# Designing a minibinder for a bacterial 2'-5' RNA ligase family protein

This site on a bacterial 2'-5' RNA ligase family protein mixes aromatic rings, positively charged side chains and exposed loop backbone. A binder must cover the nonpolar surface while giving polar groups new partners for the water they lose. Read every effect on binding here as a prediction, since both structures and outcomes are computed rather than measured.

Target sequence: VSHALKLPAHVTLQIPFHMNPMKELKLEGLLSSFSERHKAFPVKINGFGAFKPRVIYLKVEDHAPFIELHKDLQPMLAEELELLEREVTSKIHPHFTVATRDLKNAIFKEAWPQLEAREFKAEFTAQKISLLKHNGKTWDILKEFPLKQ

Starting binder, 94 residues: DVEVLGFDVYDEDGDVIRIDLFIFPSDDDDPNIYRVLLAYRFEDTGFSGQAFFEFNVKTGEFEFMDEDDENNFAAVADFKDEIAAELKEELLNQ

Here is the predicted structure of the unmutated complex.
């Protein structure tokens, strides 16, 4: 597995949707404006979680900044891009996906008991919003939009 | 030319999981093979994830692009047969 082909660590704010390519410049403008009105914020990762004890993830200590971003972002995208009802979410669960390369054992039954109590801490500043486009093989970063300092 | 198909499944507790399938055109070398991006979300918690795989419409087999995709798919693995059935219905009725 090539790490160079994988996205950096991220939290998803908008679930995948399909869009008319002619609207790409409009979307970029919306995201540029959105990013200028939201401040960069600290993110603390603390430990591992398991969702429906099948998927291991890294827990985010403070969900509130992500929830605030989603609450502002979702209605704007839904209205301006005419998103379908099923492309719109009312809740998010901020988390970081654990890459298989970061686990000694990818099998959940064997990995989770070792990770459940394992200490892991990281801290960084969320400084940008990334727009991704799937090309049929991989997710490509189309553009990044810095948050306000 | 991405085709989009959405449907809901229900876990043992009756909680709703919304599944969206983004289906790319079939492989030039094998018209039975489609690349599919599956996006799921659990309505109770807001937890979402995605898995990318190749689907063989004739055999019903999934081939995940890597271990990360297979691991992310685990959240909805109980519904694998239902997902396969939806893909077959959509792709064979074209």
């Amino acid at each position: 597995v090539s790490h160079a082909l994988k996205l950096p660590a991220h939290v998803t704010l908008q679930i995948p949707f399909h869009m008319n390519p002619m609207k790409e410049l409009k979307l970029e403008g919306l995201l540029s404006s959105f990013s200028e009105r939201h401040k960069a914020f600290p993110v603390k990762i603390n430990g591992f979680g398991a969702f429906k004890p099948r998927v291991i993830y890294l827990k985010v200590e403070d969900h509130a900044p992500f929830i605030e971003l989603h609450k502002d972002l979702q209605p704007m995208l839904a209205e301006e891009l005419e998103l379908l009802e099923r492309e719109v979410t009312s809740k998010i669960h901020p988390h970081f996906t654990v890459a298989t390369r970061d686990l000694k054992n990818a099998i959940f039954k064997e990995a989770w008991p070792q990770l459940e109590a394992r200490e892991f801490k990281a801290e960084f500043t969320a400084q940008k919003i990334s727009l991704l486009k799937h090309n049929g093989k991989t997710w490509d970063i189309l553009k990044e939009f810095p948050l306000k300092q | 030319d991405v085709e989009v198909l959405g449907f809901d499944v229900y876990d043992e507790d009756g909680d709703v999981i919304r599944i969206d399938l983004f289906i790319f055109p079939s492989d030039d070398d094998d018209p039975n093979i489609y690349r599919v991006l599956l996006a799921y979300r659990f309505e109770d918690t807001g937890f979402s994830g995605q898995a990318f795989f190749e689907f063989n419409v004739k055999t019903g087999e999934f081939e995940f692009m890597d271990e990360d995709d297979e691991n992310n798919f685990a959240a909805v693995a109980d519904f694998k047969d239902e997902i396969a059935a939806e893909l077959k219905e959509e792709l064979l009725n074209q």

The binder meets the target with four strands, a helix and adjoining loops. Each candidate makes substitutions in the running best, initially this starting binder, and they carry forward only if the prediction improves.

## The sheet face and its flanks

Problem: What does F24→T + A39→V + D44→R do to the starting binder?

Solution: The candidate is predicted to bind worse. On strand 2, F24 lies against target H134 and G136, whereas threonine only grazes G136. V39 keeps alanine's contact with target P16. In the loop, R44 retains a backbone hydrogen bond to target K91 but brings positive charge near target K52. Lost packing and repulsion may both contribute.

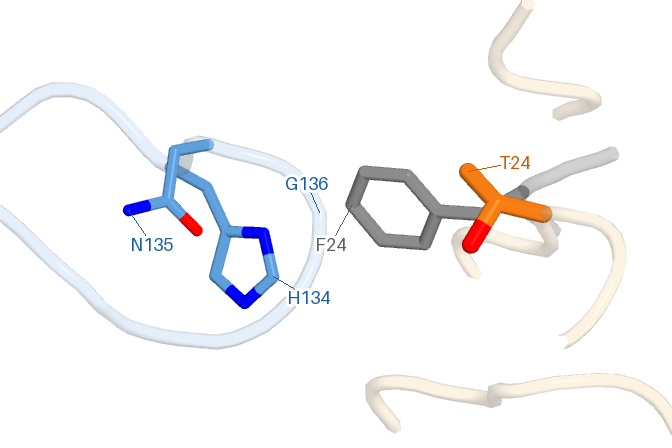
F24→T beside target H134, N135 and G136, with the old side chain gray, the new one orange and target residues blue. Each close-up shows one of several predicted models, with close polar atoms joined by dashes; some don't hold up in repeat predictions, and the text doesn't count them.

Problem: How does Q50→M + E67→D fare?

Solution: This pair is expected to enhance affinity, and it becomes the running best. On strand 4, M50 gives up glutamine's hydrogen bond to target W139 but touches both that ring and target P16. In the helix, the shorter D67 trades packing against target T100 for a backbone hydrogen bond to it. Neither substitution can be credited separately.

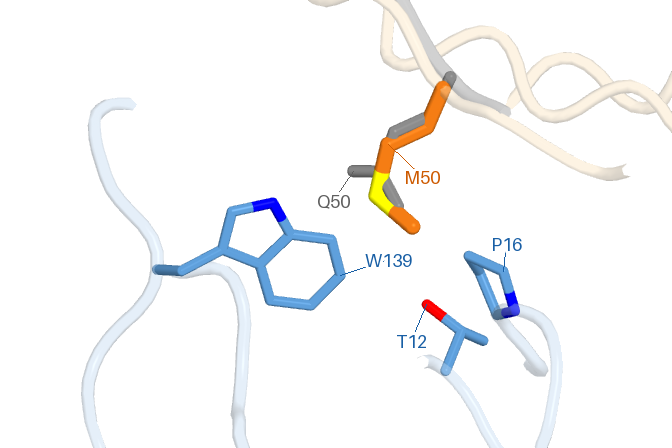
Q50→M with target T12, P16 and W139.

Problem: What follows from F42→S + A74→F + A77→I?

Solution: The candidate is predicted to bind far worse. It has no reliable modeled placement, so only the old contacts offer clues. Serine removes a strand 3 ring that rests on target F51 and K52, while the other substitutions add bulk near target R54. Either uncovering one patch or crowding the other could be costly.

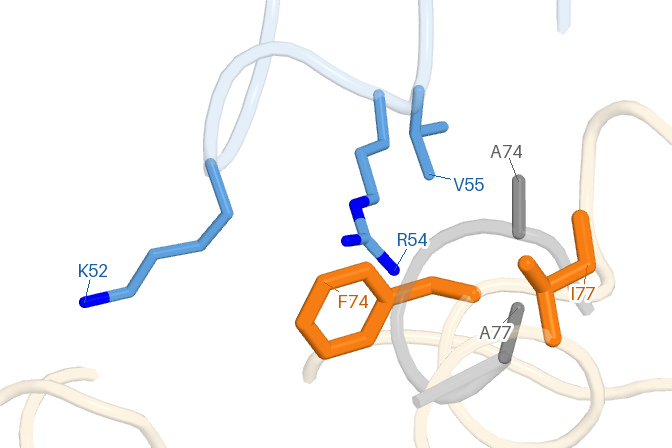
A74→F and A77→I overlaid on the earlier design's pose, near target K52, R54 and V55.

Problem: What is the effect of F7→D + F22→M + F42→W?

Solution: These substitutions are expected to reduce affinity sharply, and the bound arrangement is uncertain. In the running best, F7 makes a backbone hydrogen bond to target R86, F22 covers target P16, F17 and H18, and F42 meets target F51 and K52. The replacements may fit less well than flat phenyl rings, but their effects cannot be separated.

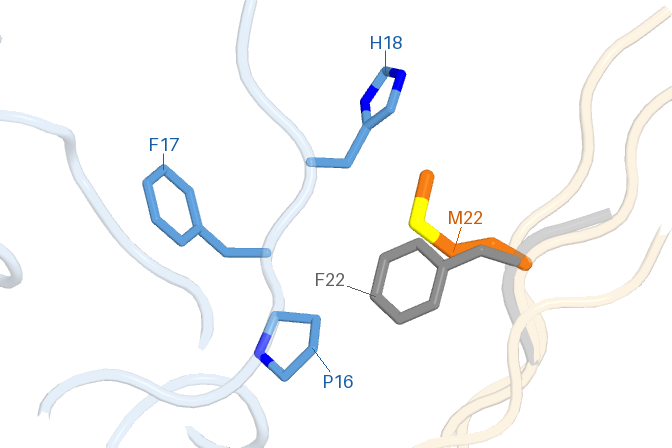
F22→M superimposed on the earlier pose, with target P16, F17 and H18.

## Charges around target R86

Problem: What happens with D20→M alone?

Solution: Much worse binding is predicted, with no dependable model of the complex. On strand 2, D20 lies against target R86 and forms a salt bridge with it. Methionine could offer packing but no negative charge, which suggests that the charge pairing matters.

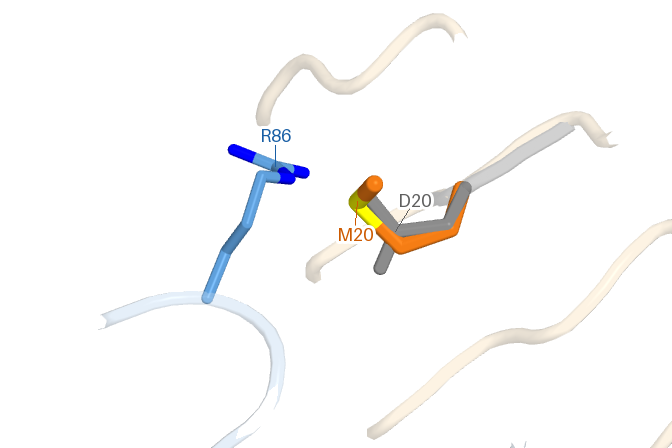
D20→M placed in the earlier pose, beside target R86.

Problem: How does R18→A + R41→Y compare with the running best?

Solution: It is predicted to bind far worse, and its new contacts cannot be assigned. Binder R18 sits near the like-charged target R86, so removing it might seem helpful. Meanwhile R41, on strand 3, touches target I15, R86 and T89 and hydrogen-bonds to the R86 backbone. This pair alone cannot show which loss matters.

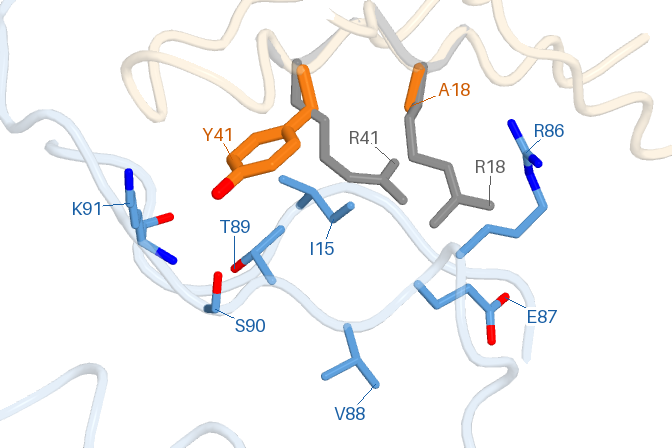
R18→A and R41→Y overlaid on the earlier pose, with target I15 and R86 through K91.

## Across the strands and helix

Problem: What comes of F24→L + D44→S + A74→L?

Solution: The combination is expected to reduce affinity greatly. S44 keeps the backbone hydrogen bond to target K91, and L74 still meets target R54. L24 reaches target H134 but no longer G136. Binder F52 also loses target G136, and binder V4 loses target H18, so thinner coverage is a plausible cause.

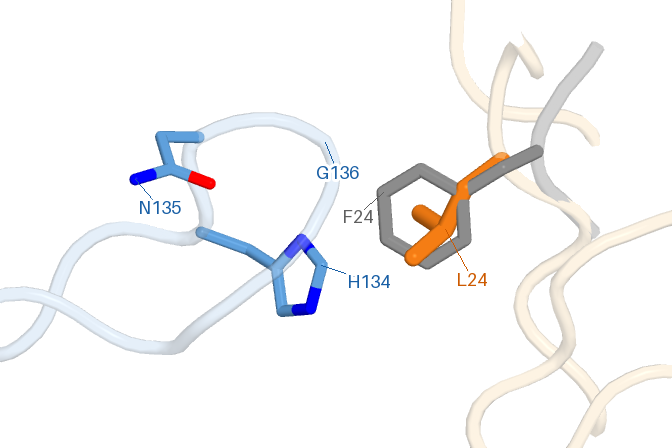
F24→L with target H134, N135 and G136.

Problem: How does the binder respond to R35→L + A74→K?

Solution: It is predicted to bind much worse, and no trustworthy placement emerges. Beforehand, R35 on strand 3 rests against target K137, and A74 in the helix against target R54. Lysine could repel that target arginine, although an effect of L35 cannot be excluded.

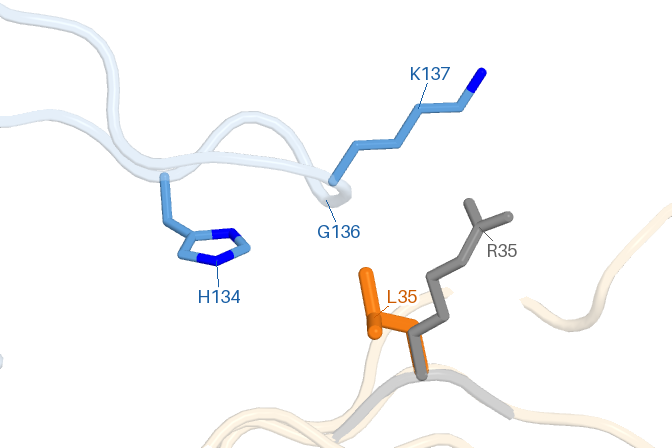
R35→L set onto the earlier pose, near target H134, G136 and K137.

Problem: What does A39→F + F47→I + N72→L change?

Solution: Far worse binding is predicted, and the binder shifts on the target. F39 reaches target I15 as well as P16, I47 keeps the contacts with target F51, Y57, H93 and H95, and L72 now meets target H3. However, binder R41 loses target I15 and R86. Extra bulk at position 39 may displace the sheet, so new contacts can come at the expense of old ones.

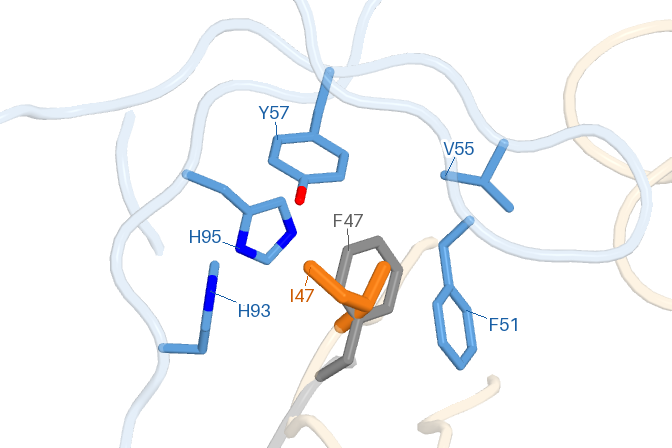
F47→I among target F51, V55, Y57, H93 and H95.

Problem: What is the result of I19→Q?

Solution: This substitution is expected to reduce affinity severely, leaving the complex poorly defined. I19 makes a backbone hydrogen bond to target R86, which glutamine could also make, so that contact does not explain the result. Isoleucine favors strands and may help hold strand 2 in shape.

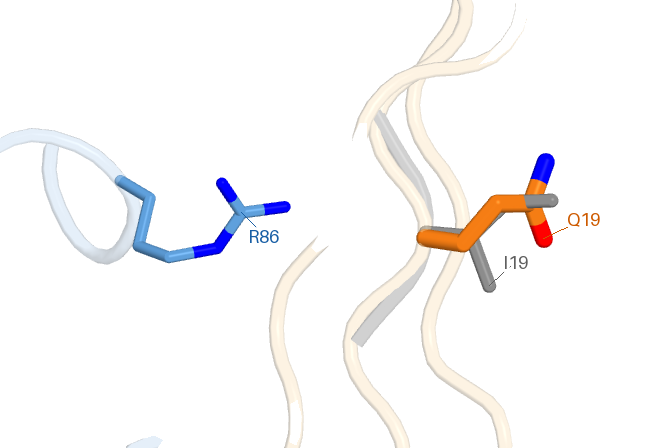
I19→Q superimposed on the earlier pose, next to target R86.

Problem: How does F24→M fare by itself?

Solution: The candidate is predicted to bind far worse. Like leucine, methionine keeps target H134 and loses G136. Elsewhere, binder V4 loses target H18 and binder D68 loses its bond to the target T100 backbone, though the helix gains polar contacts with target T97 and R101. The single substitution suggests that a flexible chain is a poor replacement for this phenyl ring.

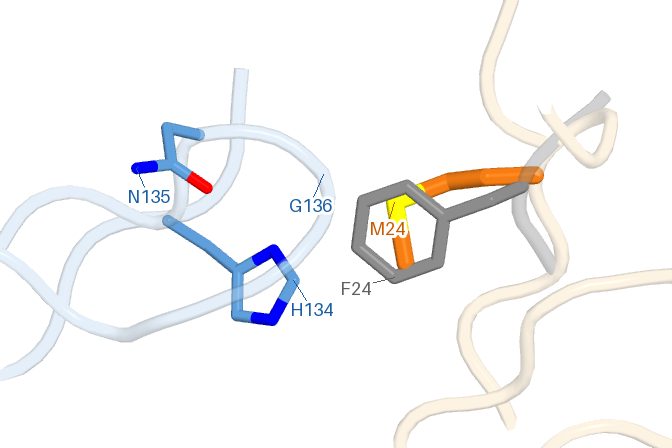
F24→M beside target H134, N135 and G136.

## The target backbone from R86 to K91

Problem: What does R41→Y do on its own?

Solution: It is predicted to bind better, and this candidate becomes the running best. Y41 still touches target I15 and T89, but hydrogen-bonds to the backbone of target K91 instead of R86. Binder R18 now bonds to the backbone of target R86 and V88, and its like-charge contact disappears. Tyrosine may ease the crowding of positive charges.

The earlier R18→A + R41→Y candidate differs from this one only at position 18. With Y41 present, replacing R18 with alanine therefore carries a large predicted cost.

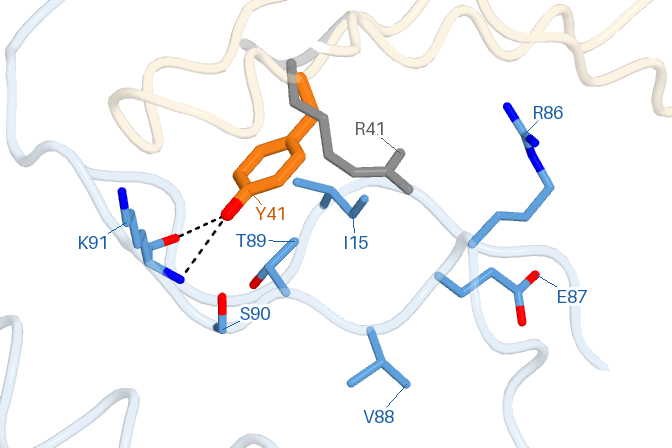
R41→Y with target I15 and R86 through K91.

Problem: Where does R18→K + E43→L lead?

Solution: The pair is expected to reduce affinity substantially. K18 preserves arginine's bonds to the backbone of target R86 and V88, and loop residue 43 only brushes target K91 before and after. In the helix, packing against target T100 passes from N71 to D67. These small differences do not account for so large a loss.

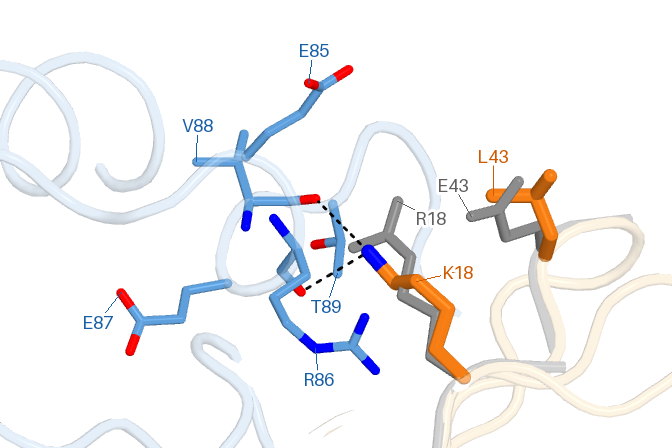
R18→K and E43→L with target E85 through T89.

## The sheet from target R86 to H134 and W139

Problem: What is the effect of R35→N + M50→Q + F52→N?

Solution: Together they are expected to enhance affinity, and all three enter the running best. N35 keeps the contact with target K137. The restored Q50 gives up target P16 and regains its hydrogen bond to target W139, while binder L37 picks up P16. N52 exchanges packing against target H134, G136 and K137 for a hydrogen bond to H134. Amides may suit the ring nitrogens of this patch, though no substitution is isolated.

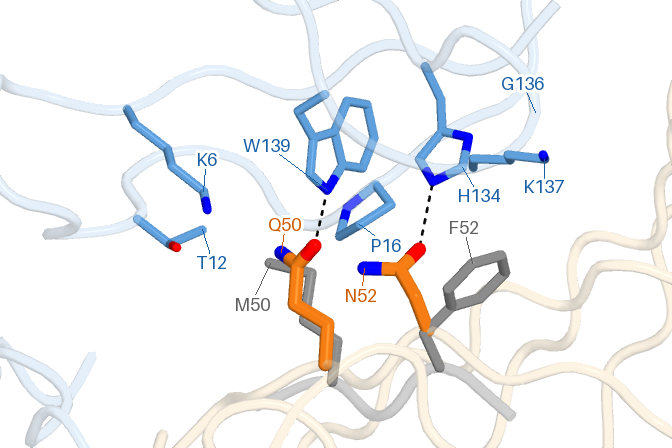
M50→Q and F52→N with target P16, H134, G136, K137 and W139.

Problem: How does F7→W + N35→Y + S48→V compare?

Solution: Worse binding is predicted. W7 keeps the backbone hydrogen bond to target R86, and Y35 stays against target K137. On strand 4, V48 touches target T12 and I15, but serine's backbone hydrogen bond to target H95 is gone. Binder D20 also loses packing against target R86. The added nonpolar contact may not repay these losses.

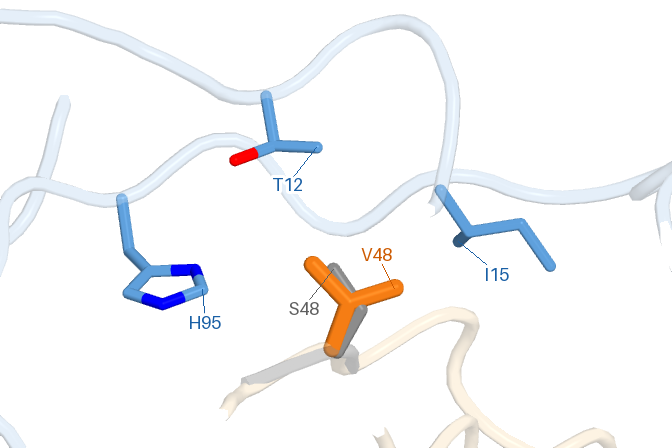
S48→V near target T12, I15 and H95.

Problem: What happens with D8→N + F24→W?

Solution: This candidate is predicted to bind much worse. On strand 1, neutral N8 loses aspartate's salt bridge to target R86. W24 retains target H134 and G136 and adds a hydrogen bond to the G136 backbone, yet binder L37 loses target P16 and H134, and binder A74 loses target R54. The missing charge, the larger ring or both may be responsible.

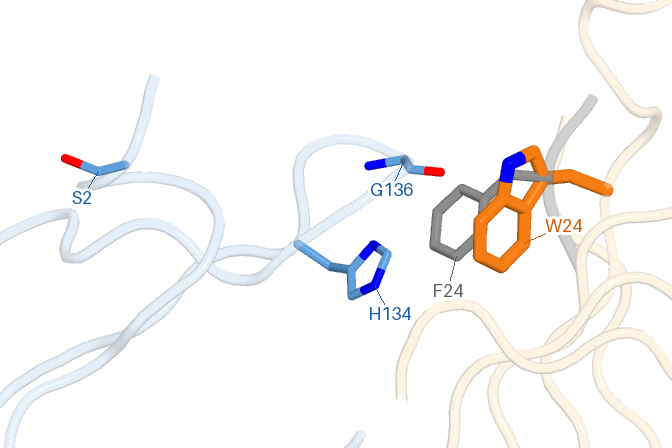
F24→W with target S2, H134 and G136.

Problem: What does R18→K + L37→T + Q50→F yield?

Solution: The set is expected to reduce affinity. K18 again keeps arginine's contacts. T37 gains a hydrogen bond to target H134 but leaves target P16, and F50 touches target W139 without glutamine's hydrogen bond. Binder V2 and F22 both lose target H18, and F22 also loses target F17. Looser coverage of that stretch could explain the decline.

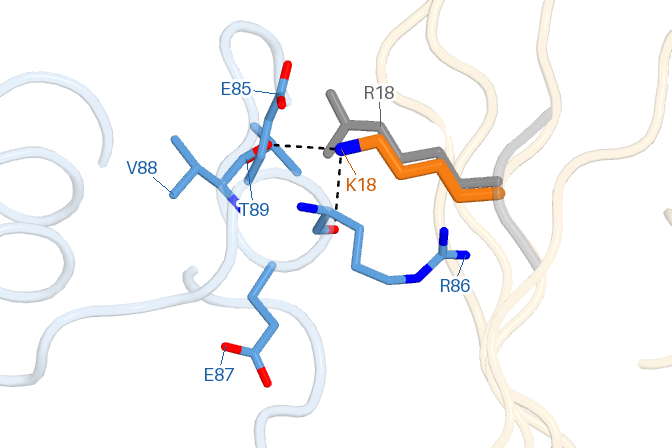
R18→K beside target E85 through T89.

## The whole interface

The overall best is the candidate made by R35→N + M50→Q + F52→N. It differs from the start by R35→N + R41→Y + F52→N + E67→D and is predicted to bind far better, with a confidently modeled interface.

Final sequence: DVEVLGFDVYDEDGDVIRIDLFIFPSDDDDPNIYNVLLAYYFEDTGFSGQANFEFNVKTGEFEFMDDDDENNFAAVADFKDEIAAELKEELLNQ

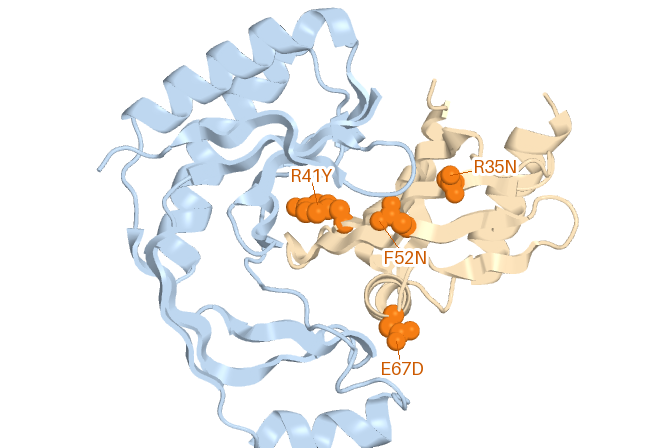
The final complex, with the target pale blue, the binder pale orange and side chains that differ from the start as orange spheres.

Around target R86, the predictions favor acidic side chains at binder positions 8 and 20, isoleucine at 19, and R18 together with Y41 to hydrogen-bond with the target backbone. The evidence is most direct for R18, I19, D20 and Y41.

For packing, they favor phenylalanine at binder position 24, against target H134 and G136. The best design also keeps F22 over target P16 through H18, F42 and F47 around target F51, and L37 and a small A39 at target P16, although these positions are changed only in combinations. Near target H134, K137 and W139, the favored binder set is the amides N35, Q50 and N52.

The predictions argue against removing acidic partners of target R86 or replacing binder F24. More tentatively, they disfavor adding positive charge near target K52 or R54 and enlarging binder A39 or A74.